Scientist: The target is a bacterial HTH arsR-type domain-containing protein, with this sequence: METKEVQYKSYYQLERIVKGVSNHRRIEILELLKNNPELSLVNISEKLDVNFKTLSEHIKRLATAGFVVKRYEGHNVRHKITNRGLAILKFLRTLE

The starting design is a 72-residue minibinder: QSPILQRALNVIDHAVYAADDFFNEEGKELVLAQADHLARIASQYRNGEGVTEADLEREIQKLQDLVKKYSN

A model of the two together, with the target as the first chain:
């Protein structure tokens, strides 16, 4: 499934994943979404006191790294943490 | 609770995501800036800080007009 030599991602792929979370605000967003699934940008912005331009850039980086996906609910967009996002949060806690 | 406040929040959410699809970078920046402004006005309205429903409606309309102008 993710190993295709069947085992490991390349160092380049790992770099992209790690860079996606190398920011304290992006870690906060993941933690927030773990505890409050399916929030809108307005919800996240209010809870973390981050403006929409900055938040949009953080969400884009998280999505590119595979930590967050968008879910459409009618006219609204919701954000959900992925299994990779849950895994990176769990890993980060092991480093304490 | 307030219908106009809920409408403002929905319009912001839609506008921020619509801007991701704009080809015009200046239009994207204008929409995101107006979305931030509307969020501040909506917060002031919610907190009773001198913002009227008319103020809020005006800023909602500005954001919707910007999205309309730069969508496509």
């Amino acid at each position: 499934m993710e190993t295709k030599e069947v085992q490991y991602k390349s160092y380049y792929q790992l770099e992209r994943i790690v860079k996606g979370v190398s920011n304290h605000r992006r870690i906060e967003i993941l933690e927030l979404l773990k505890n409050n699934p399916e929030l809108s940008l307005v919800n996240i912005s209010e809870k973390l006191d981050v403006n929409f331009k900055t938040l949009s850039e953080h969400i884009k980086r998280l999505a590119t790294a595979g930590f967050v996906v968008k879910r459409y609910e009618g006219h609204n967009v919701r954000h959900k943490i992925t299994n990779r996002g849950l895994a990176i949060l769990k890993f980060l806690r092991t480093l304490e | 609770q307030s219908p106009i406040l809920q409408r403002a929040l929905n319009v912001i959410d839609h506008a921020v995501y619509a801007a991701d699809d704009f080809f015009n970078e200046e239009g994207k920046e204008l929409v995101l800036a107006q979305a931030d402004h509307l969020a501040r006005i909506a917060s002031q309205y919610r907190n009773g800080e001198g913002v009227t429903e008319a103020d809020l409606e005006r800023e909602i309309q500005k954001l919707q007009d910007l999205v309309k102008k730069y969508s496509n």

What does the site look like?

Colleague: The target's helices supply nonpolar Leu41, Val42 and Phe52, along with Asn43, Glu46, Lys53 and Ser56. Its strands contribute Lys70, Tyr72, Asn76, Val77 and His79, and its loops Ser40, Asn51 and His75. All structures and changes in binding here are computed, not measured.

Scientist: Call the best design so far the template. The first step puts A35Y and D36W into the binder's helix 2. Is the prediction better, worse or a tie?

Colleague: The start has no reliable pose, so neither old residue has assignable contacts. The variant is predicted to be worse. It also lacks a reliable pose, leaving no structural explanation.

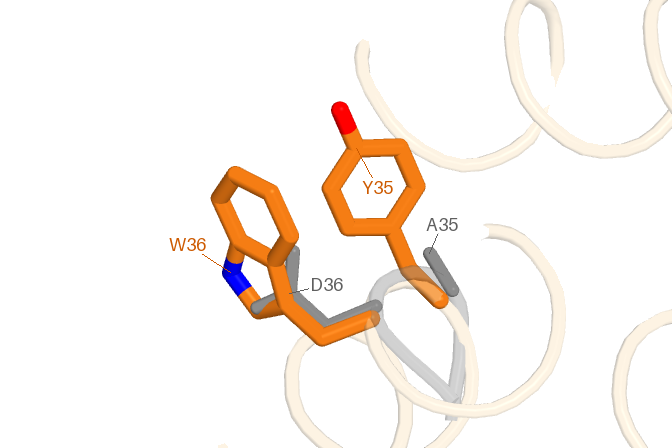
A35Y and D36W, with the old binder laid onto the new pose; old side chains are gray, new ones orange and target residues blue, though none is near enough to draw here. Each close-up shows one of several predicted models, with close polar atoms joined by dashes; only those that persist from model to model count as bonds in the text.

Scientist: Do D13P in helix 1 and A39D in helix 2, again with no old contacts to go on, compromise predicted binding?

Colleague: No, the pair roughly matches the start, which remains the template. Neither design docks convincingly, so the tie says little about what these positions tolerate.

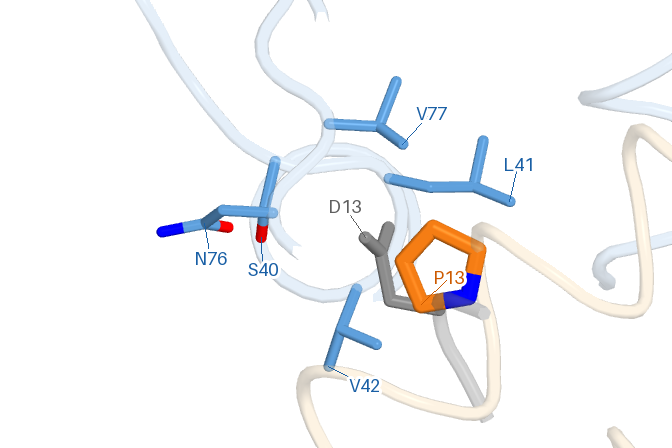
D13P with target Ser40, Leu41, Val42, Asn76 and Val77.

Scientist: L9E replaces a helix 1 leucine that has no assignable partner. Does the variant lose affinity?

Colleague: No, it gains greatly in predicted affinity and becomes the template. Binder Glu9 hydrogen-bonds to target Ser40 and rests against Ser40 and Val42. A carboxylate can accept hydrogen bonds that leucine cannot, which probably helps fix the helix in place.

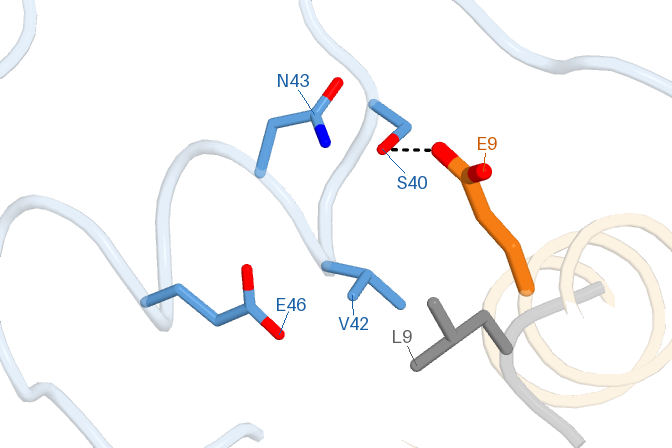
L9E with target Ser40, Val42, Asn43 and Glu46.

Scientist: Binder Ser43, in helix 2, has no consistent contact with the target. How would you tag S43R: better, worse or tie?

Colleague: Better in the prediction, and it carries forward. The arginine only grazes target Glu46. Attraction between opposite charges may help, though so light a contact is thin evidence.

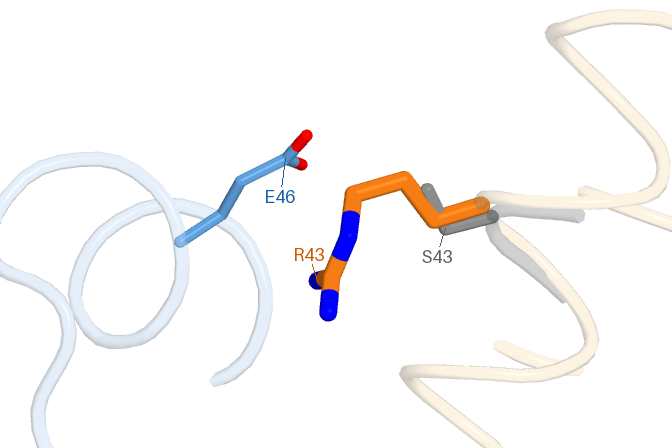
S43R with target Glu46.

Scientist: Binder Glu9 now lies against target Ser40 and Val42 and hydrogen-bonds to Asn43. Does reverting it with E9L compromise binding?

Colleague: Yes, predicted binding falls sharply, so glutamate stays. The leucine finds no lasting partner. Binder Asp13 loses its hold on target Leu41 and Val42, binder Tyr17 moves from target Leu41 to Tyr72, and binder Asp21 gains a salt bridge to target Lys70. This suggests that the helix shifts without its polar anchor.

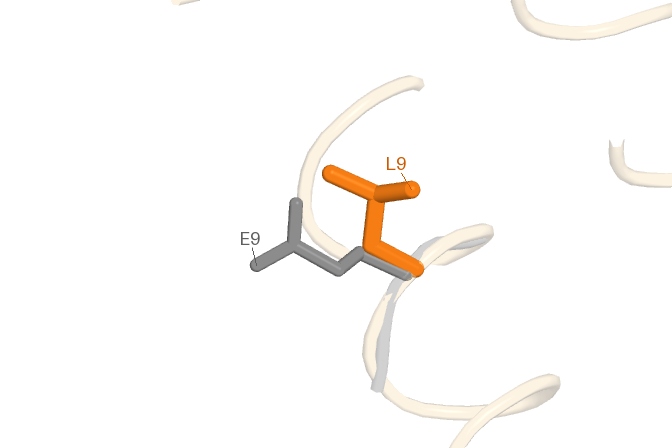
E9L, with the old binder laid onto the new pose and no target residue near enough to draw.

Scientist: Binder Tyr17, in helix 1, touches target Leu41, Lys70, Val77 and His79, and hydrogen-bonds to that histidine. Does Y17S lose affinity?

Colleague: Yes, the predicted loss is large. Serine only brushes target Lys70, Tyr72 and Val77. Binder Glu9 and Asp13 lose their hydrogen bonds to target Asn43 and Val42, respectively, and a salt bridge from binder Asp21 to target Lys70 doesn't compensate. Serine is probably too short to replace a ring that seats the helix against the strands.

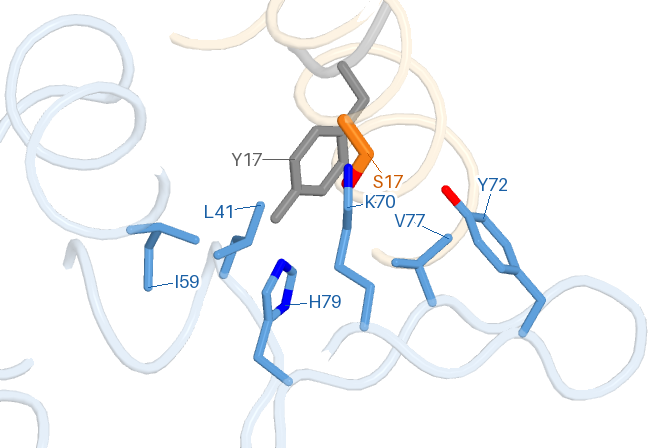
Y17S with target Leu41, Ile59, Lys70, Tyr72, Val77 and His79.

Scientist: Binder Leu32, in helix 2, leans on target Lys53. Is L32Y better, worse or a tie?

Colleague: It is predicted to be better and joins the template. Tyrosine meets the same lysine, while binder Glu29 stops touching it. The ring may offer a broader surface for the lysine's long side chain, but the contacts alone don't establish that.

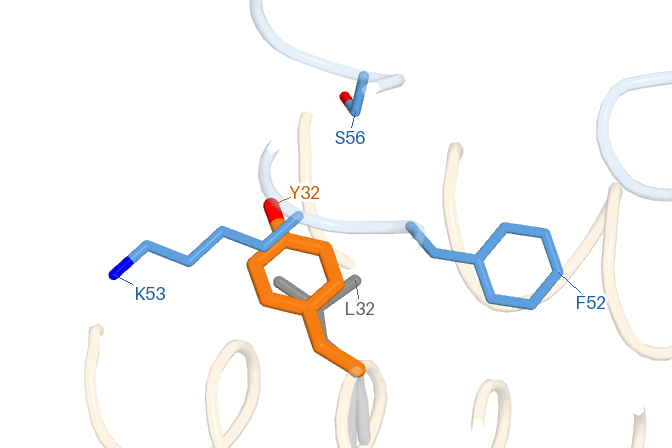
L32Y with target Phe52, Lys53 and Ser56.

Scientist: Binder Val16, in helix 1, sits against target Leu41 and Phe52. Does V16I compromise binding relative to the template?

Colleague: Yes, modelled binding is weaker. Isoleucine touches the same residues, so its extra carbon may crowd a space that valine already fills.

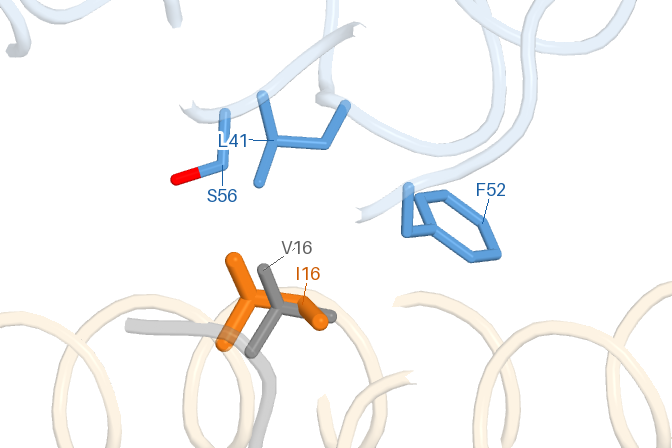
V16I with target Leu41, Phe52 and Ser56.

Scientist: V16Y puts a ring in that same spot by target Leu41 and Phe52. Is affinity lost?

Colleague: Yes, a great deal by prediction, and valine stays. The variant has no dependable pose. Together with isoleucine, this suggests that the position has little room for added bulk.

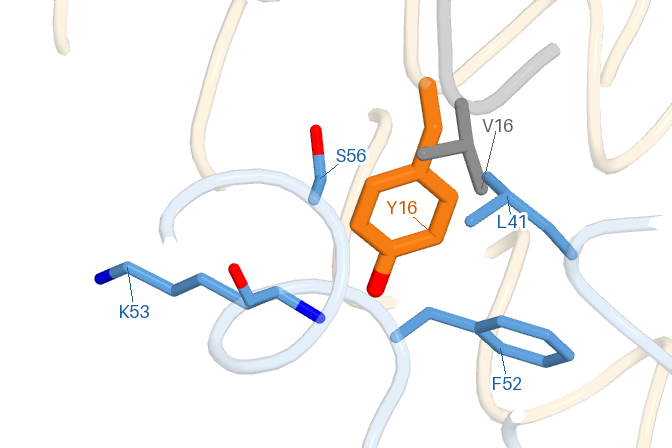
V16Y with target Leu41, Phe52, Lys53 and Ser56.

Scientist: Binder Asp36, in helix 2, contacts target Asn51 and Phe52 and hydrogen-bonds to the latter's backbone. Which tag does D36R get?

Colleague: Worse, by a large predicted margin. Arginine merely skims target Phe52, and the hydrogen bond disappears. A short carboxylate suits an exposed backbone NH at the start of a target helix. Arginine's side chain cannot accept that bond, which probably contributes to the loss.

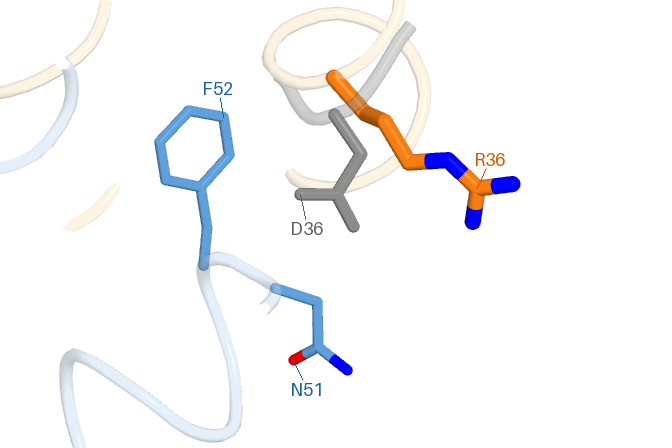
D36R with target Asn51 and Phe52.

Scientist: Binder Ile12, in helix 1, nestles against target Val42 and Phe52. Does I12L compromise binding?

Colleague: Yes, severely in the prediction. Leucine keeps both partners, so the contacts don't explain it. The two side chains differ in branching rather than size, suggesting that exact shape matters here.

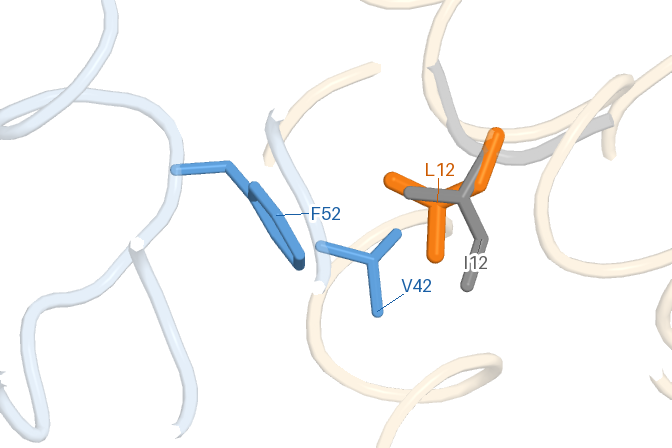
I12L with target Val42 and Phe52.

Scientist: The next step combines D13V and R46Q. Binder Asp13 touches target Ser40 and Leu41 and hydrogen-bonds to the backbone of Leu41 and Val42. Binder Arg46, in helix 2, forms a salt bridge with target Glu46. Does the variant lose affinity?

Colleague: Yes, computed affinity drops steeply. Valine touches target Leu41 and Val77 but makes neither backbone bond, and glutamine has no regular partner. Binder Glu9 also loses its bond to target Asn43. Losing these polar contacts is the likely cause, but neither mutation can be singled out.

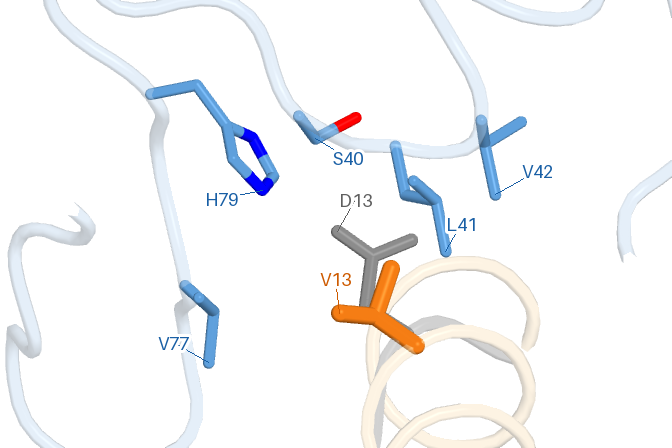
D13V with target Ser40, Leu41, Val42, Val77 and His79.

Scientist: Binder Val11, in helix 1, and Phe23, in a loop, make no sustained contact with the target. Are V11I and F23D together better, worse or a tie?

Colleague: Better, the prediction says, and both enter the template. Neither new residue engages the target consistently. However, binder His14 now touches target Val77 and hydrogen-bonds to the backbone of His75, and binder Glu29 returns to target Lys53. The effect seems indirect, perhaps through the binder's own packing, and the two contributions can't be separated.

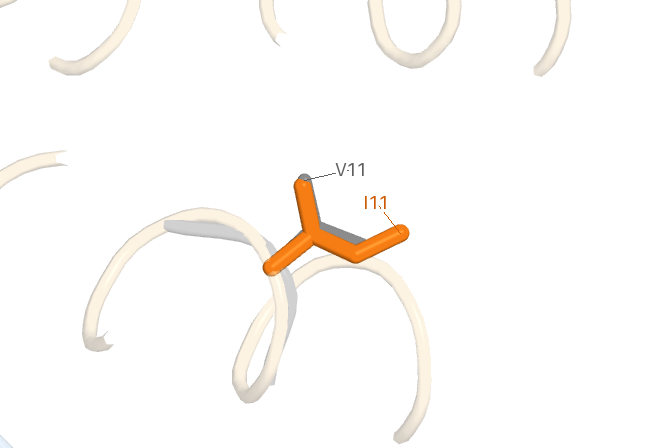
V11I, with no target residue near enough to draw.

Scientist: Binder Ile12 still meets target Val42 and Phe52, and binder Tyr32 meets target Lys53. Do I12R and Y32H together compromise binding?

Colleague: Yes, predicted binding is far poorer, and no trustworthy pose remains. Placing a charge against nonpolar side chains is a plausible cause, especially where even leucine fares badly, but the histidine could contribute too.

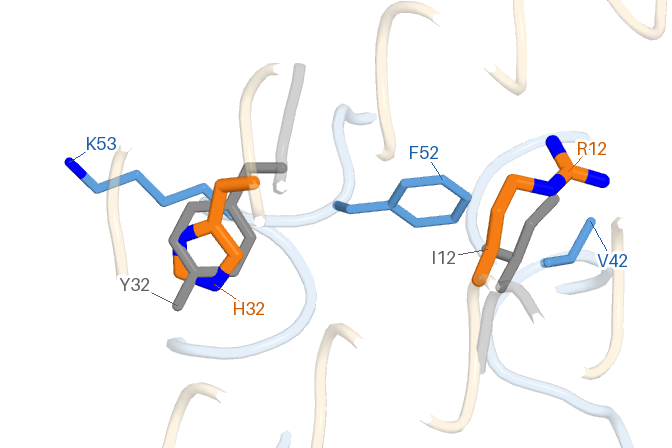
I12R and Y32H with target Val42, Phe52 and Lys53.

Scientist: Binder Asp13 now touches target Ser40, Leu41 and Val77, with its backbone bonds to Leu41 and Val42 intact. Does D13Q lose affinity?

Colleague: No, predicted affinity is about the same, and the template keeps aspartate. Glutamine rests on the same residues and bonds to the backbone of target Leu41 and Val77. Binder Glu9 loses its bond to target Asn43, and binder His14 lets go of target His75 and Val77. Even so, the tie suggests that hydrogen bonding to the backbone matters more here than negative charge.

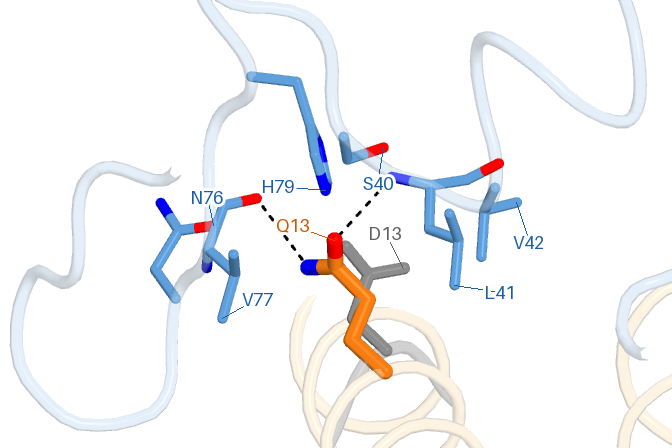
D13Q with target Ser40, Leu41, Val42, Asn76, Val77 and His79.

Scientist: Binder Phe22 is a loop residue with no persistent target contact. How would you tag F22M?

Colleague: A predicted tie, so the template is unchanged. Methionine finds no lasting partner either, which probably explains why the swap matters little.

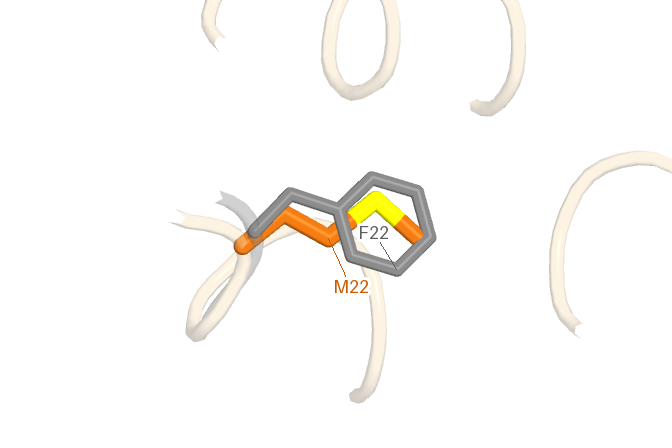
F22M, with no target residue near enough to draw.

Scientist: Which design ranks highest overall?

Colleague: The one carrying L9E, V11I, F23D, L32Y and S43R. It is predicted to bind far better than the start, with a confidently modelled interface. Its sequence is: QSPILQRAENIIDHAVYAADDFDNEEGKELVYAQADHLARIARQYRNGEGVTEADLEREIQKLQDLVKKYSN

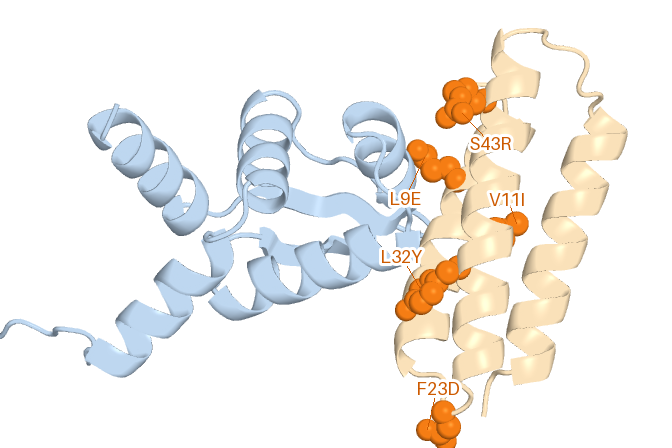
The whole final complex, with the target pale blue, the binder pale orange and side chains that differ from the start as orange spheres.

Scientist: So what does this target want from a binder?

Colleague: The predictions favor closely fitted nonpolar contacts surrounded by polar anchors. On helix 1, binder Ile12 and Val16 cover target Leu41, Val42 and Phe52. Binder Glu9 hydrogen-bonds to target Ser40 and Asn43, aspartate or glutamine at binder position 13 holds the target backbone, and binder Tyr17 lays its ring against the strands while bonding to target His79.

On helix 2, they favor binder Asp36 at the backbone of target Phe52, binder Tyr32 against target Lys53, and arginines at binder positions 43 and 46 near target Glu46, although position 46 is never changed alone.

They argue against leucine at binder position 9, a small side chain at 17, arginine at 36, and removing the polar contacts at 13 and 46 together. They also disfavor altered branching at 12 or extra bulk at 16, where even conservative mutations weaken predicted binding.